A binder for archaeal 30S ribosomal protein S17 faces a mixed surface. The site's strands and loops set hydrophobic side chains among lysines, arginines and exposed backbone groups, so a partner has to cover greasy patches without stranding polar atoms. Structures and binding outcomes here are all computer predictions, and none is measured.

Target sequence: MECEDPKCPIHGSVKTHGSSIEAVVVSDKAAKTVIVERPYTTFLKKYERSLRKSSRIPAYNPQCIGAKAGDTVIVEGCRRLSKTKSFVVTKIVKKSGA

Starting minibinder, 79 residues: PPEPSLIDLFIMVDEAKSRREVRRVTRLAMRYIRRNMGDSPDSEMLIDNLENLLESDDSVEDQKDILIFILMMIEQAQQ

Predicted complex (target, then binder):
Amino acid sequence: MECEDPKCPIHGSVKTHGSSIEAVVVSDKAAKTVIVERPYTTFLKKYERSLRKSSRIPAYNPQCIGAKAGDTVIVEGCRRLSKTKSFVVTKIVKKSGA
Amino acid sequence: PPEPSLIDLFIMVDEAKSRREVRRVTRLAMRYIRRNMGDSPDSEMLIDNLENLLESDDSVEDQKDILIFILMMIEQAQQ
Repeated sequence: MECEDPKCPIHGSVKTHGSSIEAVVVSDKAAKTVIVERPYTTFLKKYERSLRKSSRIPAYNPQCIGAKAGDTVIVEGCRRLSKTKSFVVTKIVKKSGA
Repeated sequence: PPEPSLIDLFIMVDEAKSRREVRRVTRLAMRYIRRNMGDSPDSEMLIDNLENLLESDDSVEDQKDILIFILMMIEQAQQ
């Protein structure tokens, strides 16, 4: 599918780097933006225990990808889309609901 | 004294309570990339992301979330 979005990682001029991570979309309320969340585990040596946490960031959601809340996506870093956005959804790996 | 490992950086972000502390860990992450990753487009882009974070007006909590995502990308790049 072809799109005219200049920020599209597939069809636009935005470059991404090769490093990517999986995250889950937790909000798709803003145009062309999703909030993604990824859990991580840290270790607290002082207390000798693991701690499970999560982190949420905004990512650009190209219309040709169209990720929705509940989807599992691939997020890649990119050069300045805006002051606050350095991440782009590049692929949906699992859609919630069919 | 040894430089922080990537695991240490994750812990330091979680423990940071102020913009100054987050910025300190951000700069340590930049040093980590320079010392441990080659001169590549991936490392250059990660450094650029960290520099943008240093200039950001985001809240301390949002800056910590962004820094954690960048640390996850550094981790993935080293695998």

The binder begins with helix 1 near target Y40 and F43, helix 3 along the loops bearing target H17 and R80, and helix 4 across the strands around target I21 and S55. Every replacement is in the binder, and each mutant is built on and compared with the working design, the best so far.

## Mutant 1

Do D42->H, D65->W and Q76->H hurt binding?

Prediction: Yes, they hurt it.

Binder D42 hydrogen-bonds to the backbone of target G18, and binder D65 to target S55. Bulky rings may disturb these polar contacts, but the mutant cannot be placed reliably on the target, so the cause stays open.

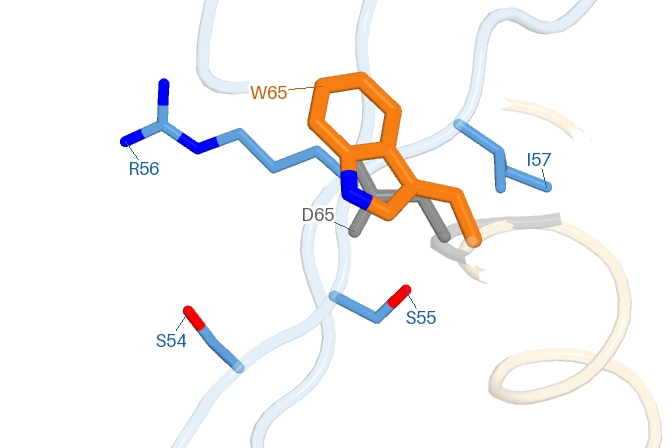
D65->W beside target S55 and R56, with the old side chain gray, the new one orange and target residues blue. Each close-up shows one of several predicted models, with close polar atoms joined by dashes; the text counts only contacts that most of the models share.

## Mutant 2

Are I7->E, K17->E and D48->S expected to increase affinity?

Prediction: No; no change is expected.

Binder positions 7 and 17 start without stable contacts, and the new E7 only grazes target F43. Position 48 gives up a faint touch on target R79. All three appear peripheral.

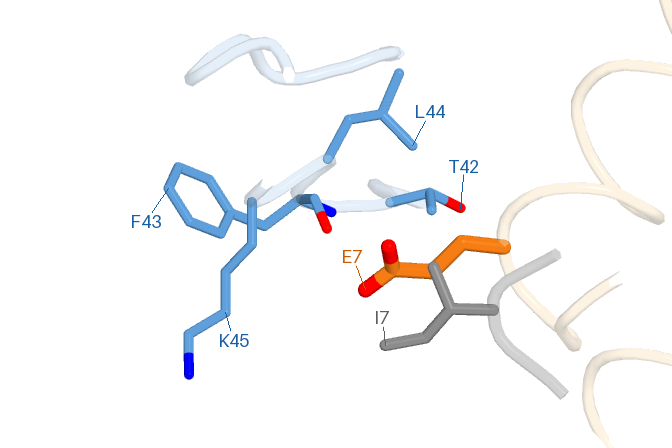
I7->E near target F43.

## Mutant 3

Is the mutant with I11->V, D65->Y and F69->N an improvement?

Prediction: No, it is a large step backward.

Binder F69 lies in a pocket lined by target I21, V36, I57 and F87, which a small, polar asparagine would probably fill poorly. However, the D65 side chain that bonds to target S55 goes too, and no dependable model of the complex emerges to separate the effects.

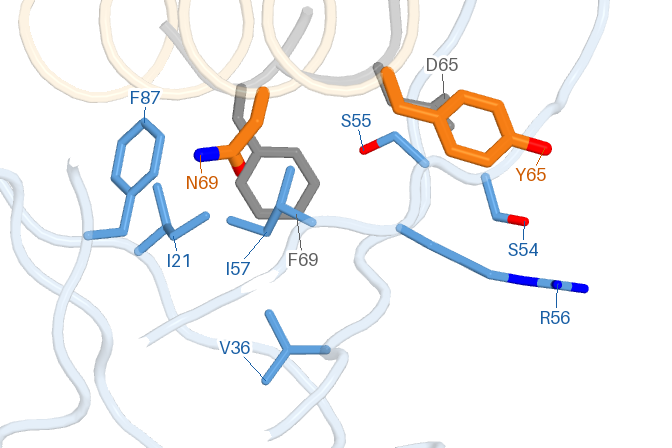
F69->N and D65->Y among target I21, V36, S55, I57 and F87.

## Mutant 4

Does the mutant with I11->V, V13->T and Q76->K lose affinity?

Prediction: No, affinity is preserved.

Binder V11 still rests on target F43, position 13 stays off the interface, and K76 leans on target I21, plausibly through its carbon chain. Tolerance of V11 here points to positions 65 and 69 as the trouble in mutant 3.

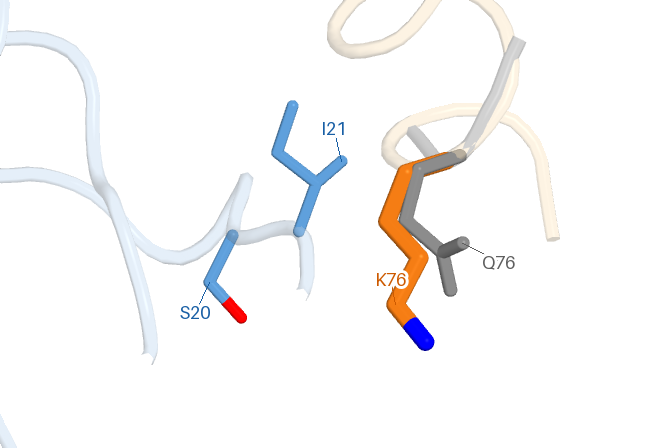
Q76->K beside target S20 and I21.

## Mutant 5

What is the binding outcome of F10->Y, I68->L and F69->I?

Prediction: A reduction.

Binder F10 and I68 both lie against target Y40, next to the pocket holding binder F69. The replacements are largely hydrophobic, so shape may matter as well as greasiness, although the mutant's position is too uncertain to show how.

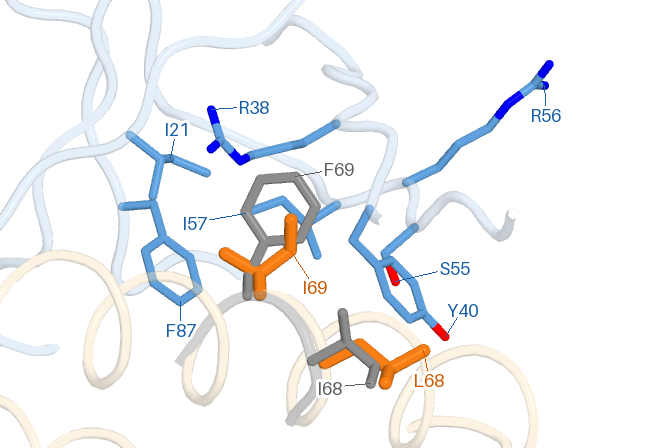
F69->I and I68->L near target I21, Y40 and S55.

## Mutant 6

Do L46->I, D65->E and F69->Y weaken binding?

Prediction: Yes, they weaken it.

Binder L46 only brushes target H17. Glutamate lengthens the side chain that bonds to target S55, and tyrosine brings a hydroxyl to the mostly hydrophobic pocket. Either might spoil a close fit, but there is no trustworthy bound structure to check.

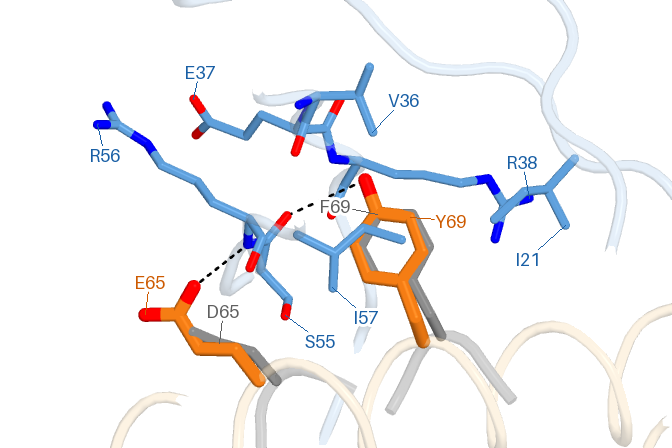
F69->Y and D65->E near target I21, V36 and S55.

## Mutant 7

Should P41->N, I68->H and Q76->S raise affinity?

Prediction: No; a decrease is expected.

Binder H68 adds a hydrogen bond to target Y40 but lacks isoleucine's packing against target S55, and binder M72 slips off target I21. Positions 41 and 76 have only faint contacts to lose. The new bond may not repay the lost packing.

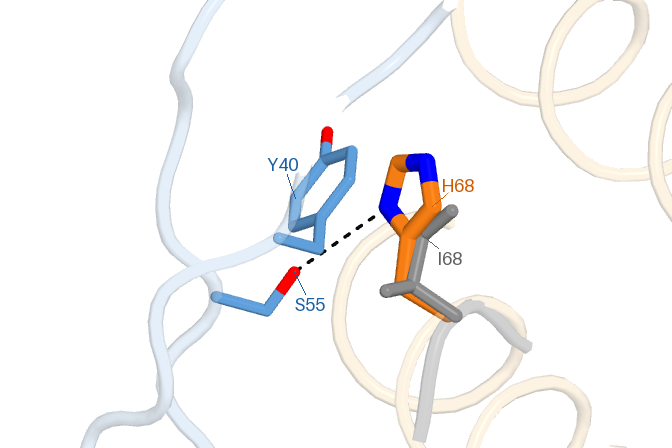
I68->H beside target Y40 and S55.

## Mutant 8

Do I11->L, D65->H and I66->T improve on the working design?

Prediction: Yes, an improvement.

Binder L11 shifts from target F43 to T42 and L44. Binder H65 keeps the hydrogen bonds to target S55, and T66 still meets target F87. Histidine can bond to serine without burying a charge, which may help, though no single replacement can be credited. This becomes the working design.

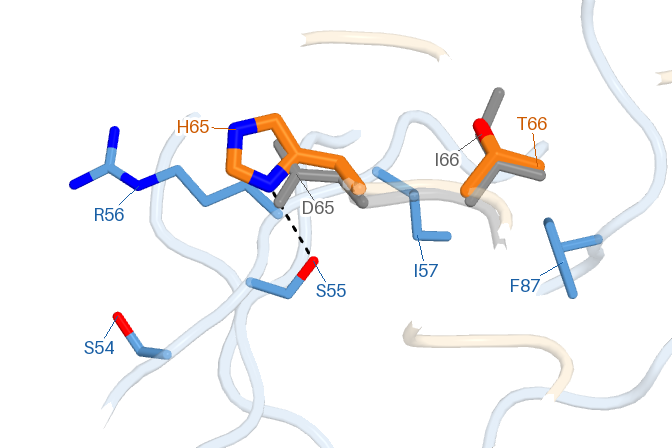
D65->H and I66->T near target S55, R56 and F87.

## Mutant 9

Do L11->R, N49->Q and F69->H cost affinity?

Prediction: Yes, affinity is lost.

Binder H69 gains hydrogen bonds to target S55 but no longer reaches target V36, E37 or R38. Binder Q49 bonds to the backbone of target S86, R11 moves against target F43 and the like-charged K45, and D14 loses its bond to target T42. The added bonds seem a poor trade for a well-filled pocket.

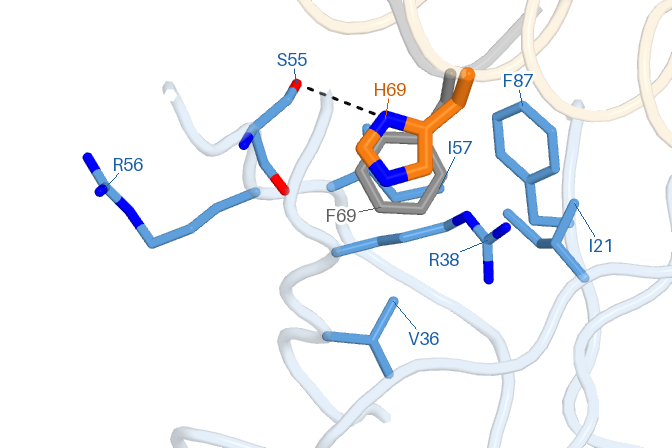
F69->H among target I21, V36, S55 and I57.

## Mutant 10

How does binding respond to N49->L, N52->Y and I68->H?

Prediction: It is reduced.

Two light contacts become firmer: binder L49 settles on target G77, and Y52 bonds to the backbone of target S82. Binder H68 again bonds to target Y40, this time keeping its contact with S55. As in mutant 7, binder M72 leaves target I21, suggesting that H68 unsettles its neighbors. Binder L11 and D14 also lose packing.

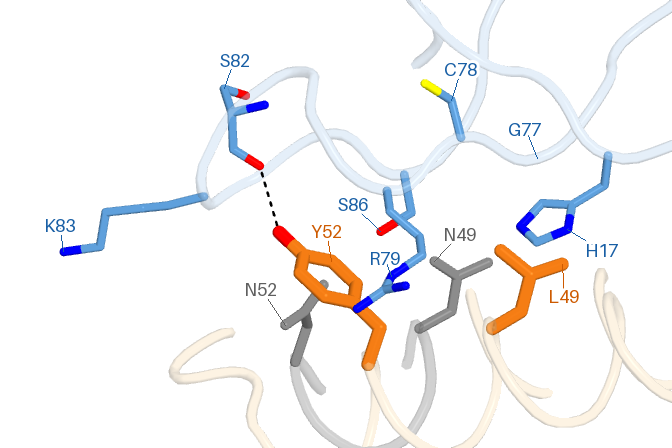
N52->Y and N49->L near target G77, S82 and S86.

## Mutant 11

Do L11->Y, D14->W and M73->K harm binding?

Prediction: Yes, severely.

Binder D14 hydrogen-bonds to target Y40 and T42 and forms a salt bridge with K53, a network tryptophan cannot reproduce. Binder M73 covers target I21, V75 and F87, an awkward home for lysine's charge. Both are plausible causes, but no credible bound arrangement is found.

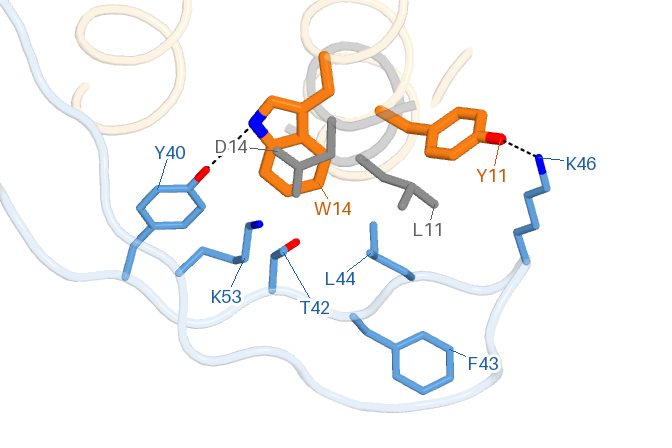
D14->W and L11->Y near target Y40, T42, L44 and K53.

## Mutant 12

Are I7->E, K17->E and T66->I expected to strengthen binding?

Prediction: No; it should stay about the same.

Binder E7 now lies against target F43, E17 remains away from the target, and I66 only skims target F87. Since the two glutamates were tolerated earlier, undoing T66 seems harmless, hinting that the gain in mutant 8 comes from its other replacements.

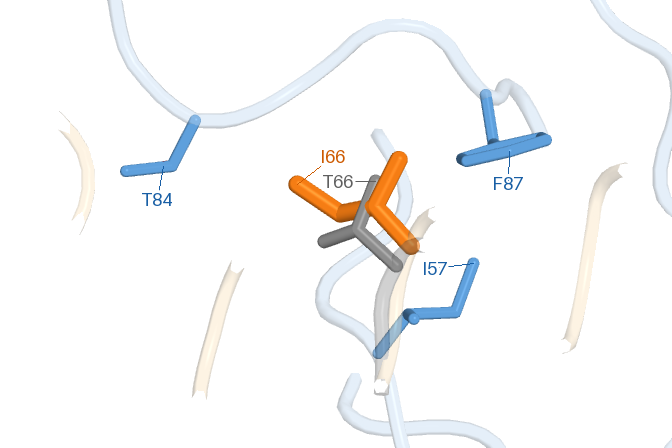
T66->I near target I57, T84 and F87.

## Mutant 13

Is the mutant with I7->A, D42->Y and F69->L a better binder?

Prediction: No, it is a major step backward.

Leucine is hydrophobic but lacks the broad, flat face that binder F69 presents to the pocket. Binder D42, which bonds to target G18, is replaced as well. With the complex too uncertain to interpret, blaming the pocket remains an inference.

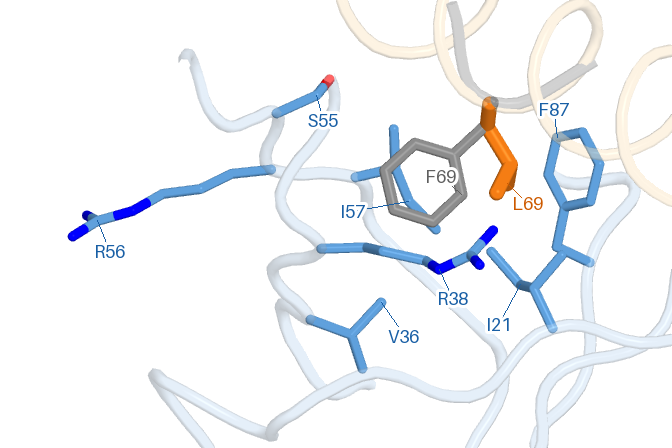
F69->L among target I21, V36, I57 and F87.

## Mutant 14

Does the mutant with P1->G, M72->Q and Q76->V lose affinity?

Prediction: No, it gains affinity.

Binder Q72 gives up target I21 but stays against R38 and Y40, and its amide bonds to target S55 and the P39 backbone. Binder V76 covers target I21, while G1 makes no stable contact. Nearby, binder I70 meets target F87, and H65 trades its bonds with target S55 for one to the R56 backbone. The gain may be shared among these changes, and all three replacements are carried forward.

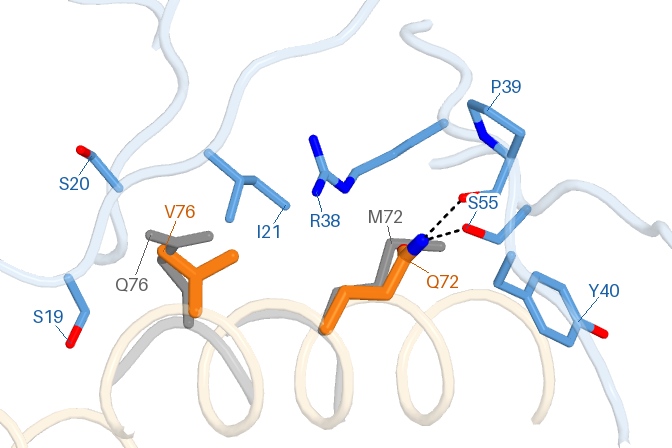
M72->Q and Q76->V near target I21, R38, P39, Y40 and S55.

## Mutant 15

What do M45->K, I70->Y and V76->G do to binding?

Prediction: No meaningful shift.

Binder K45 keeps target H17 but lets go of C78 and R79. Binder Y70 still touches target F87, and G76 leaves target I21. Elsewhere, binder D42 loses target G18 while H65 regains its bonds to target S55. Gains may offset losses, and V76 looks dispensable.

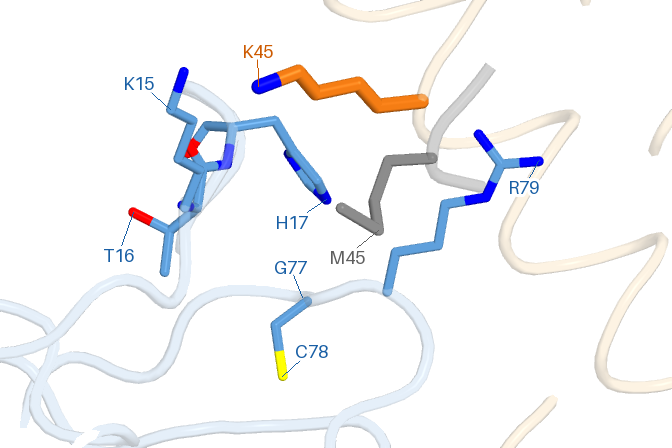
M45->K near target H17, C78 and R79.

## Mutant 16

Do G38->P, D42->R and D48->T hurt binding?

Prediction: No, they help.

Binder R42 gives up aspartate's backbone hydrogen bond and lies along target G18 and S19. Neither P38 nor T48 holds a steady contact. Proline might stiffen the binder's loop, but the contacts do not clearly explain the gain. This is the new working design.

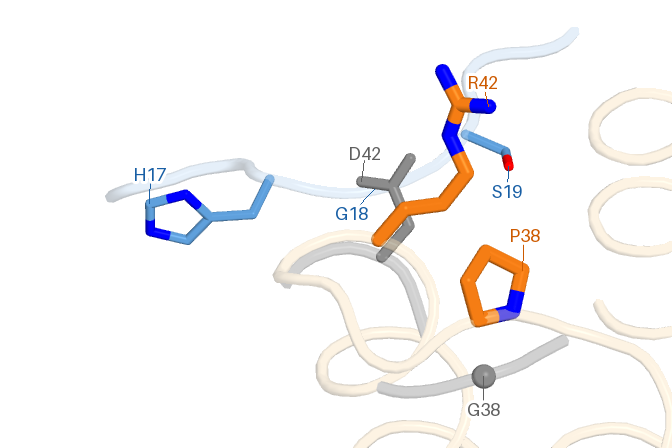
D42->R and G38->P near target H17, G18 and S19.

## Mutant 17

Should I7->Q, R42->E and Q72->M increase affinity?

Prediction: No; little change is expected.

Binder E42 also lies along target G18 and S19, adding a hydrogen bond to S19, so positive charge seems unnecessary here. Binder M72 exchanges the bond to target P39 for renewed packing on I21, and Q7 stays marginal. Position 72 apparently accepts either chemistry, which cautions against crediting Q72 alone for mutant 14.

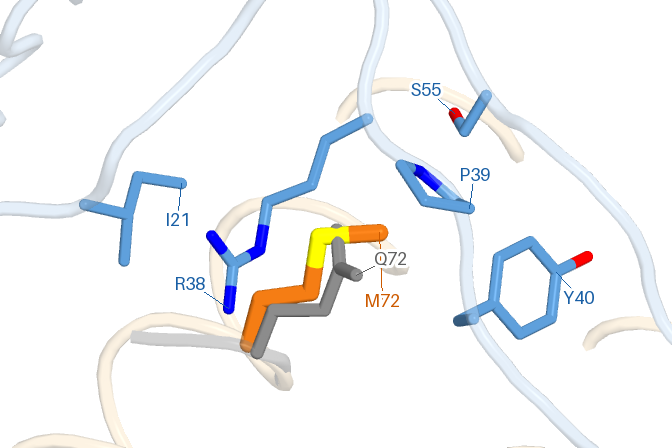
Q72->M near target I21, R38, P39 and Y40.

## Mutant 18

Are I7->V, F10->W and F69->W an improvement over the working design?

Prediction: No, they are a big step backward.

Binder W10 stays on target Y40, and V7 sits clear of the target. Binder W69 occupies the pocket, reaching target V75 and bonding to the S55 backbone. Yet binder D8 loses its salt bridge to target K45, and D14 its packing on target Y40. The larger rings may push helix 1 out of place.

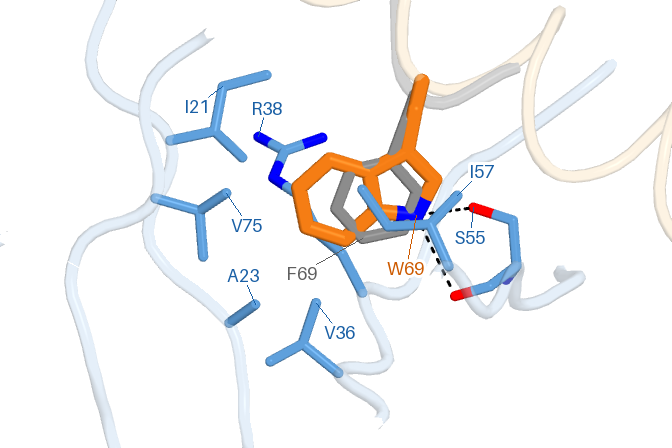
F69->W among target I21, A23, V36, S55 and V75.

## Mutant 19

Do F10->L, P41->L and H65->Y give up affinity?

Prediction: Yes, a great deal is lost.

Binder L10 and L41 keep their partners, target Y40 and H17. Binder Y65 touches target S55 but lacks histidine's bond to the R56 backbone. The same helix 1 contacts vanish as in mutant 18, and both mutants replace F10, suggesting that its ring helps position that helix.

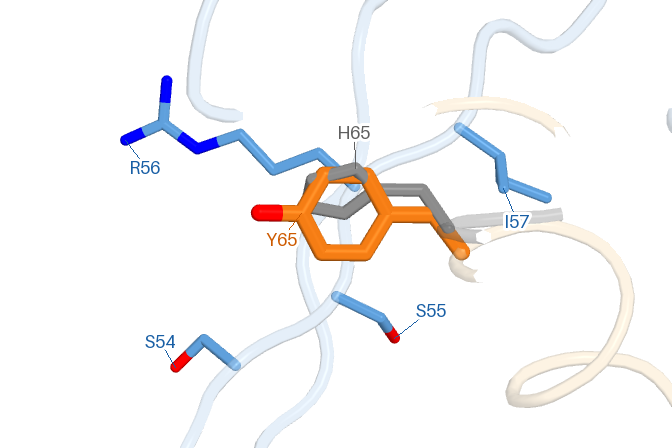
H65->Y beside target S55 and R56.

## What this target wants

The best design overall is mutant 16, which also carries the replacements of mutants 8 and 14. It is predicted to bind far better than the start, with a confidently modelled interface.

Final sequence: GPEPSLIDLFLMVDEAKSRREVRRVTRLAMRYIRRNMPDSPRSEMLITNLENLLESDDSVEDQKHTLIFILQMIEVAQQ

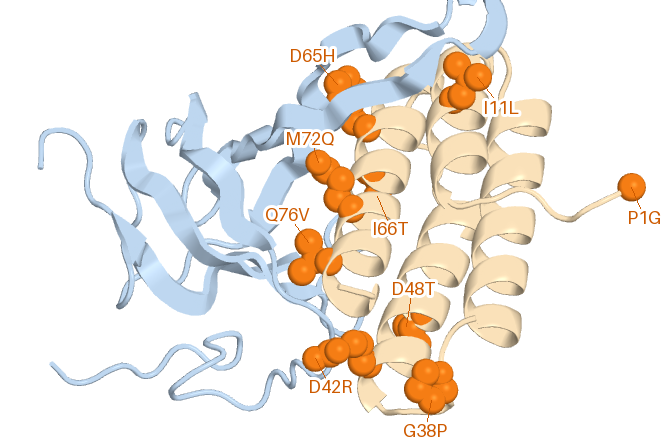
The final complex, with the target pale blue, the binder pale orange and side chains that differ from the start as orange spheres.

Because replacements come in threes, each preference is an inference. On binder helix 4, the predictions favor phenylalanine at 69, in the pocket formed by target I21, A23, V36 and I57. Every mutant that changes it fares worse, whether the substitute is smaller, larger or more polar. Around it they favor isoleucine at 68 against target Y40, hydrophobic methionine at 73 over target V75 and F87, and histidine at 65 to hydrogen-bond near target S55 and R56. Position 72 takes glutamine or methionine.

On binder helix 1, they favor F10 against target Y40, with acidic D14 and D8 pairing with target K53 and K45. On helix 3, a long side chain of either charge at 42 suits target G18 and S19, while binder N49 bonds to the target C78 backbone and binder E55 pairs with target R80. Binder positions 7, 17, 48, 66 and 76 look permissive.

The predictions argue against tyrosine or tryptophan at binder position 65, histidine at 68, and, more tentatively, a bulky ring at 14 or a charge at 73. Above all, they favor keeping the close fit around target I21 and Y40 over adding a hydrogen bond that disturbs it.